# Side-chain swaps in a nanobody against ribosomal RNA large subunit methyltransferase E

The starting design is a nanobody modelled against ribosomal RNA large subunit methyltransferase E from Pseudomonadota, where it sits across an arginine-rich surface of helices, loops and strands. All structures and outcomes here come from computation, and none has been measured in an experiment.

Target sequence: MSKRSKSSHRWLSRQRRDPFARRAASEGQVSRAHFKLEQLDRRFRLLRPGLRVLELGAAPGGWTRYLEDRLQGPRQGGLLVCVDPRPVTAGADTVVIEAAYGEAEADERLAAILGEAGVDLVLSDMAPNMSGNRTTDQARAMHLADLALDAACRWLNPGGAMAVKLFQGAGVDAWMAEVRKHFDKARLVKPEASRSESREVYAVAQGFVPETEG

Starting design: DVQLVESGGGLVQPGGSLRLSCAYSGSINDSTNFDWYRQAPGKERELVAGIGRGSANYADSTNYADSVKGRFTISRDSAKNTVYLQMNSLKPEDTAVYYCNADDPWSEKDYNYWGQGTQVTVSS

Structure prediction before any mutation:
Amino acid sequence: MSKRSKSSHRWLSRQRRDPFARRAASEGQVSRAHFKLEQLDRRFRLLRPGLRVLELGAAPGGWTRYLEDRLQGPRQGGLLVCVDPRPVTAGADTVVIEAAYGEAEADERLAAILGEAGVDLVLSDMAPNMSGNRTTDQARAMHLADLALDAACRWLNPGGAMAVKLFQGAGVDAWMAEVRKHFDKARLVKPEASRSESREVYAVAQGFVPETEG
Amino acid sequence: DVQLVESGGGLVQPGGSLRLSCAYSGSINDSTNFDWYRQAPGKERELVAGIGRGSANYADSTNYADSVKGRFTISRDSAKNTVYLQMNSLKPEDTAVYYCNADDPWSEKDYNYWGQGTQVTVSS
């Protein structure tokens, strides 16, 4: 009964040996992003066919292919919208907004695409360009986390979920407290694919409760 | 406490079918995921299939290892407190001890339980 954690670590790490992992490993960054999302999805059951998904920080497309495979296209009712000012490699059925989330262009295009329908899941892999100054980098990272929470509060349907990249440090506890005001459950997790010395963690939240607007 | 008891294993010819059952009891949370794992002799334990409550909209979610997609189906009957693994088109490579696992990813404590396993042997 007590062997689970050791077995779980070994099971997760074996994913790097499959044919997809070999091709992804030759591409470096994309391989790592793919494994992180797969681990989160397996553990938290984030995805199924037919979901409507908003992906922030999608470039160059490391999560996007995995998302496309799990959603199984618009004929199953699914929708994938990717937002990044940089180009995103994506399939023909995926909507790409080449703009920064939080700016007027992205807002206008999201409203046009989503309308009143909203989304079921908001994902953010946004991260700042690291300057090497921890205080500055942490402030930039928390700003991106604030944008992701804003996207969740604006676009999630009731009962929706969120997964957001964070970096451990100042502001994380307060940000998590704010998340818990909007969701039934929220937790910080560190994917096994993350480097052990990295401060990278992910917030996963479930059961979105929209604010009532008078 | 959660208890898991697997059954339904046995000897079957290639191309045959088996249905495994995992009867569960004890304090099951709504967020508990059930997975089937298998371990062949001399190999590491591997995920086969999982069923749980999806994070978005609380709908059920299933997943499968690539090696079993299209041949195996996981399902849950909450009225009978049982998770099933229907295994069709069985191959010698499916020979293993199959274990049922229950895990709650939202629990702050280690909420992870295993059954004792059931043997599946696919041989002529």

Residues are numbered sequentially along each chain, not by an antibody scheme, and belong to the binder unless marked as the target's. In CDR3, Trp106 lies against target Phe44 and two target strands, Lys185–Arg187 and Val204–Gln206. CDR2 follows the target loop from Arg45 to Arg48, CDR1 reaches target Arg43, Arg45 and Lys185, and framework residues meet the target's N-terminal region.

## Arg53→Leu, Gly54→Ala and Ser107→Pro

With Arg53→Leu and Gly54→Ala in CDR2 and Ser107→Pro in CDR3, the mutant is predicted to bind much like the starting design. Leu53 and Pro107 replace glancing contacts with backbone hydrogen bonds to target Arg45 and Arg187, respectively. Position 54 loses its bond to target Gln206 and the pose shifts, so gains and losses may cancel. The starting design remains the current lead.

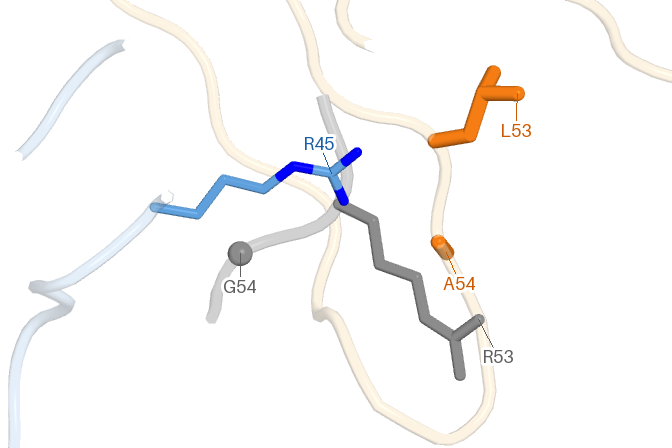
Gly54→Ala and Arg53→Leu near target Arg45, with the old binder laid onto the new pose, old side chains gray, new ones orange and target residues blue. Each close-up shows one of several predicted models, with close polar atoms joined by dashes; the text goes by what most predictions agree on, which may be fewer bonds.

## Trp106→Gly

Trp106→Gly places the mutant far below the current lead in predicted binding. Glycine removes the broad CDR3 ring that covers target Phe44 and both strands, and no reliable pose emerges, suggesting that the ring anchors the interface.

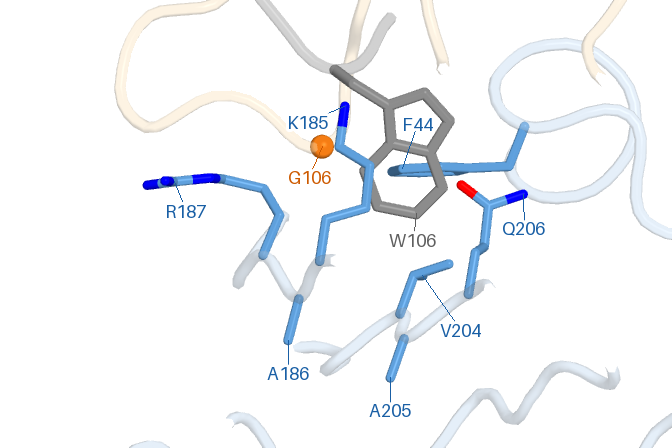
Trp106→Gly beside target Phe44, Lys185–Arg187 and Val204–Gln206.

## Ala59→Gly

The swap Ala59→Gly loosens the binder's modelled grip. Alanine rests against target Arg48, whereas glycine holds no lasting contact, and neighbouring CDR2 residues lose hydrogen bonds to target Arg48, Asp120 and Asp184. The methyl group may both supply packing and restrain the loop.

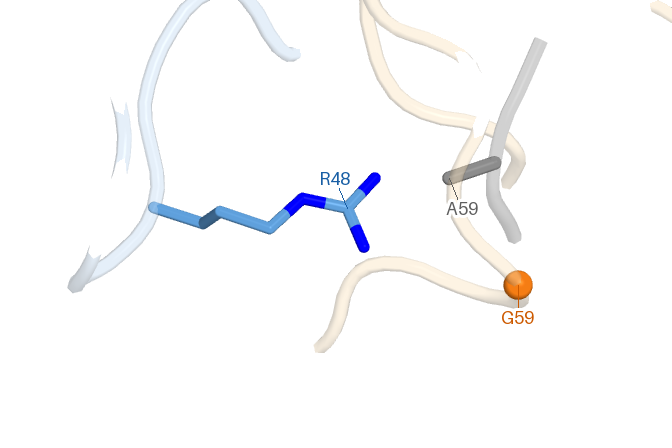
Ala59→Gly beside target Arg48.

## Ser107→Asp

For Ser107→Asp, predicted binding improves on the current lead. Serine only grazes target Arg187, while aspartate hydrogen-bonds to it through the backbone, and framework Ser61 and Asn63 gain bonds to target Arg45. A negative charge plausibly suits this basic surface, although Asp107 forms no salt bridge. This mutant becomes the current lead.

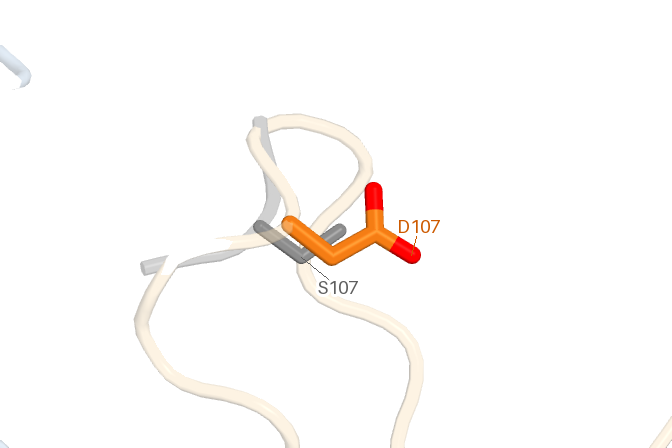
Ser107→Asp, with the old binder laid onto the new pose and no target residue near enough to draw.

## Ser55→Asn

Swapping in Ser55→Asn yields a weaker predicted binder. Serine fits closely against target Phe44, Arg45, Leu46 and Gln206, largely through hydrogen bonds involving backbone atoms. Asparagine keeps none of these steadily and the binder shifts, perhaps because this CDR2 site has little room for a longer side chain.

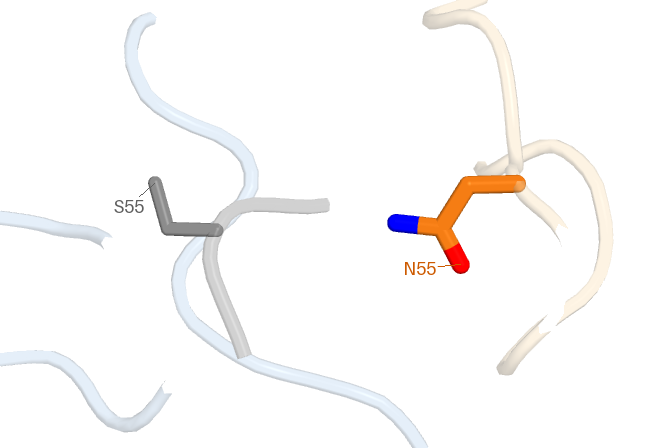
Ser55→Asn, with the old binder laid onto the new pose and no target residue within drawing range.

## Ala56→Pro

The computation ranks Ala56→Pro above the current lead. Proline stays against target Leu51 but gives up alanine's contacts with target Arg48 and Asp120. In the shifted pose, the Ser55 and Asp60 backbones bond to target Arg48 and Tyr58 meets target Lys185, while bonds to target Phe44 and Gln206 are lost. The ring may steady a useful CDR2 shape. Pro56 is carried forward with Asp107.

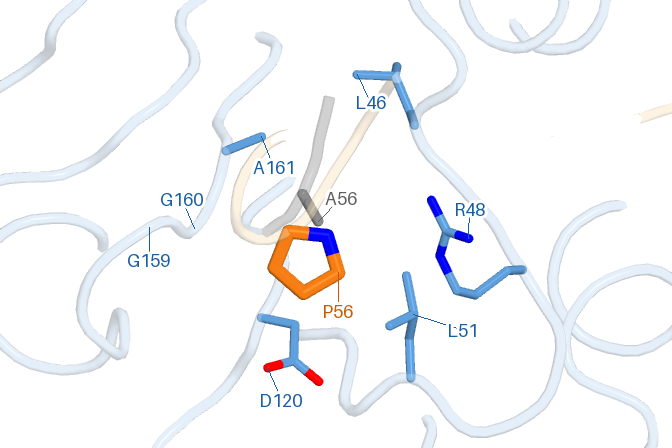
Ala56→Pro among target residues including Arg48, Leu51 and Asp120.

## Ser31→Ala, Tyr58→Phe and Asp107→Asn

The binder takes on Ser31→Ala, Tyr58→Phe and Asp107→Asn, one in each CDR, and its predicted hold slackens. Position 31 still brushes target Lys185, and Asn107 keeps the backbone bond to target Arg187. Lacking the hydroxyl, Phe58 loses the bond to target Asp184 and moves from target Lys185, Gln206 and Gly207 to target Arg48. The missing hydroxyl or the missing charge could matter, but neither is isolated.

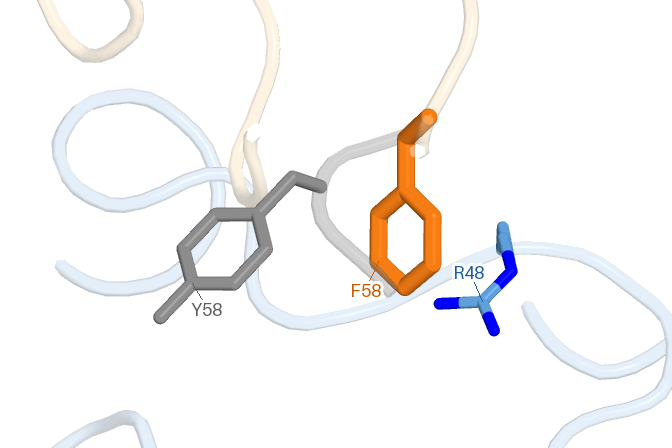
Tyr58→Phe near target Arg48, with the old binder laid onto the new pose.

## Gly50→Trp

With Gly50→Trp, computed binding deteriorates relative to the current lead. Glycine, at the start of CDR2, hardly reaches target Arg45, while tryptophan presses against target Arg42 and Arg45. Despite other new bonds, the bulk appears to displace the binder, costing Ser55 its contacts with target Arg45 and Leu46.

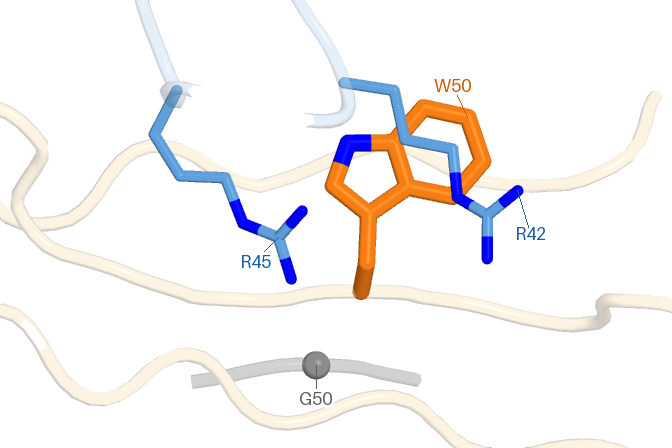
Gly50→Trp beside target Arg42 and Arg45.

## Asp103→Thr

Swap in Asp103→Thr and the binder is predicted to end up far weaker. The CDR3 aspartate forms a salt bridge with target Arg43, whereas neutral threonine finds no stable partner. The pose also shifts, rearranging CDR2 bonds to target Arg48, so the cost may extend beyond the lost charge pair.

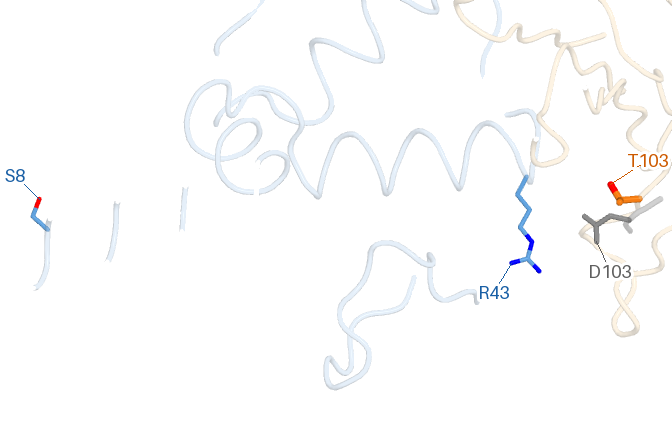
Asp103→Thr with target Ser8 and Arg43.

## Gly50→Leu, Gly54→Gln and Asp104→Asn

Together, Gly50→Leu, Gly54→Gln and Asp104→Asn fall far below the current lead in modelled binding. Positions 54 and 104 make only faint contact before and after. Leu50, like Trp50, leans on target Arg42 and Arg45, and Ser55 again loses its contacts with target Arg45 and Leu46. The repeat points to crowding at position 50, though the other swaps may contribute.

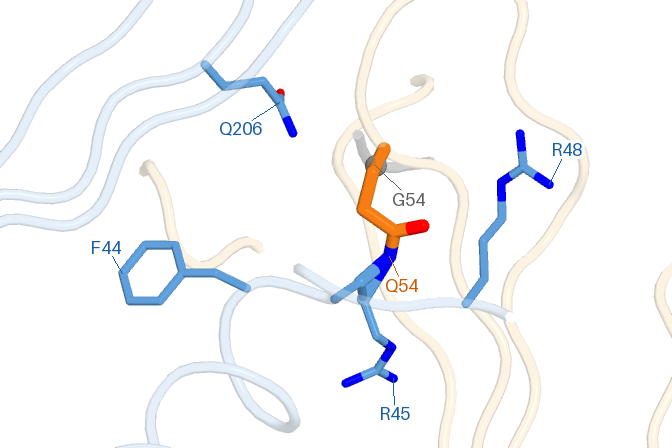
Gly54→Gln with target Phe44, Arg45, Arg48 and Gln206.

## Trp106→Leu

Altering the binder by Trp106→Leu greatly loosens its expected grip. Tryptophan's contacts with target Phe44 and the strands give way to a complex that cannot be placed with confidence. Hydrophobicity alone seems insufficient where a large, flat ring fits.

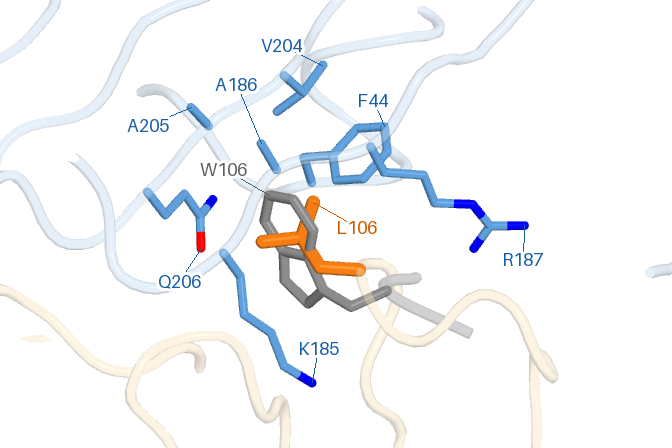
Trp106→Leu beside target Phe44, Lys185–Arg187 and Val204–Gln206.

## Tyr111→Asp

For Tyr111→Asp, predicted binding stays about the same. The CDR3 tyrosine skims target Arg4 and Ser5, while aspartate hydrogen-bonds to target Ser8. Ser55 meanwhile trades contacts with target Leu46 and Arg48 for bonds to target Phe44 and Gln206, in an apparently even exchange. The swap is not kept.

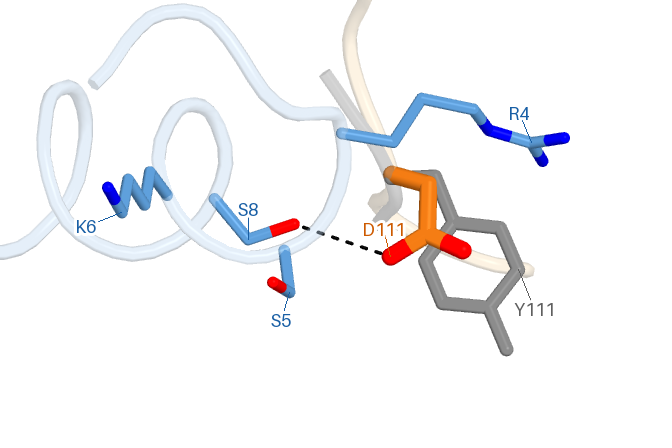
Tyr111→Asp near target Arg4, Ser5, Lys6 and Ser8.

## Asp104→Gly

Introducing Asp104→Gly leaves a far weaker predicted binder. Aspartate has only marginal contact with target Arg43, yet the mutant has no dependable pose. The contacts do not explain this; glycine may make CDR3 too flexible to present Trp106.

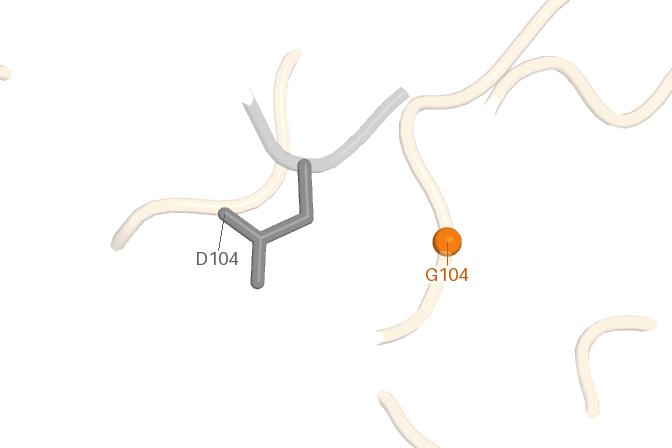
Asp104→Gly, with the mutant laid onto the earlier pose and no target residue near enough to draw.

## Gly54→Gln, Pro56→Thr and Asp103→Tyr

The prediction puts Gly54→Gln, Pro56→Thr and Asp103→Tyr together above the current lead. Where glycine made only passing contact, Gln54 hydrogen-bonds to target Arg48 and the backbone of target Arg45 and Leu46. Thr56 leaves target Leu51, bonds to target Arg48 and rests on target Gly160. Tyr103 gives up the salt bridge to target Arg43, which is therefore dispensable in this setting.

The new polar contacts in CDR2 plausibly outweigh that loss, but no single swap can be credited, and Gln54 makes no such bonds alongside Leu50 and Asn104. All three swaps enter the current lead.

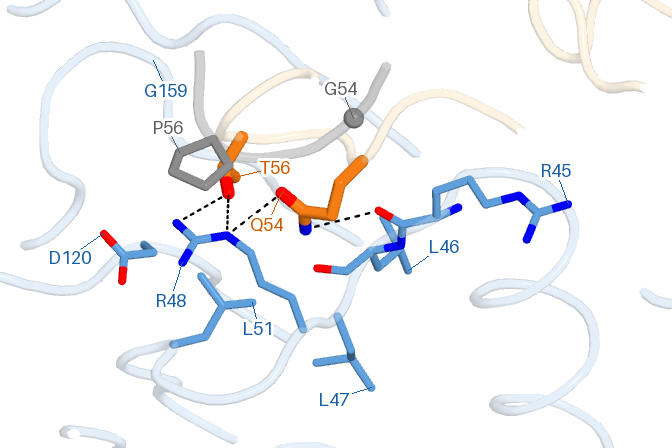
Pro56→Thr and Gly54→Gln with target Arg45–Arg48, Leu51, Asp120 and Gly159.

## Ile51→Asp

The swap Ile51→Asp sharply weakens the modelled hold. Isoleucine scarcely meets target Arg45 and aspartate has no lasting contact, but Gln54 and Ser55 lose bonds to the target loop. The effect looks indirect, with the hydrophobic side chain probably supporting CDR2 from within.

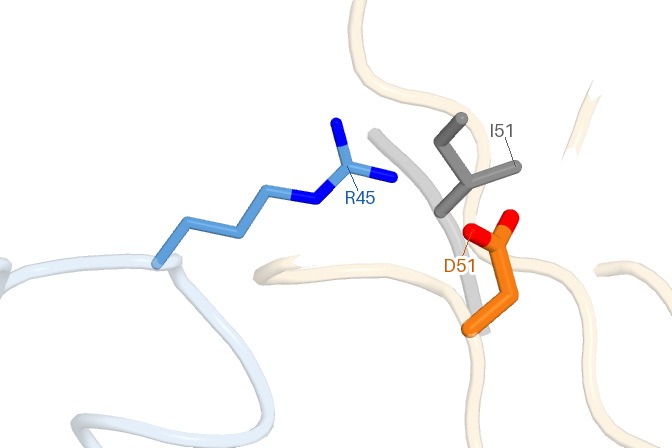
Ile51→Asp near target Arg45.

## Asp110→Tyr

With Asp110→Tyr, predicted binding deteriorates greatly. The CDR3 aspartate forms salt bridges with target Arg43 and Arg187, whereas tyrosine merely lies against target Arg43 in a shifted pose. Aromatic contact seems a poor substitute for a charge between these arginines.

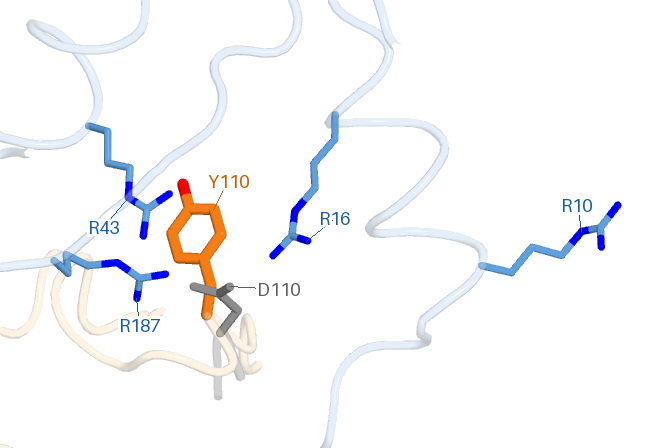
Asp110→Tyr with target Arg10, Arg16, Arg43 and Arg187.

## Gly54→Gln, Ala56→Thr, Asp103→Tyr and Ser107→Asp combined

The best design carries these four swaps and ranks far above the start in predicted binding, with a confidently modelled interface.

Final design: DVQLVESGGGLVQPGGSLRLSCAYSGSINDSTNFDWYRQAPGKERELVAGIGRQSTNYADSTNYADSVKGRFTISRDSAKNTVYLQMNSLKPEDTAVYYCNAYDPWDEKDYNYWGQGTQVTVSS

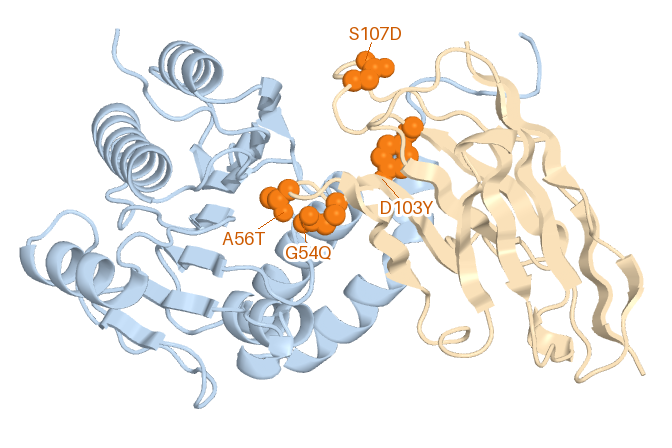
The final complex, with the target pale blue, the binder pale orange and side chains that differ from the start as orange spheres.

Against this target, the predictions favor tryptophan at 106, spread over target Phe44 and the strands, with acidic residues around it. Asp110 pairs with target Arg43 and Arg187, Asp107 probably complements the basic surface, and Asp104 may maintain the loop's shape. Along target Arg45–Arg48, they favor a small serine at 55 flanked by the hydrogen-bonding Gln54 and Thr56, a pair assessed only together with Tyr103. Hydrophobic Ile51 and alanine at 59 appear to support this stretch.

The predictions disfavor bulk at 50, aspartate at 51, asparagine at 55, glycine at 59 or 104, threonine at 103, a smaller side chain at 106 and loss of the charge at 110. Added contacts are no guarantee of better predicted binding, particularly when they draw CDR2 away from the target loop.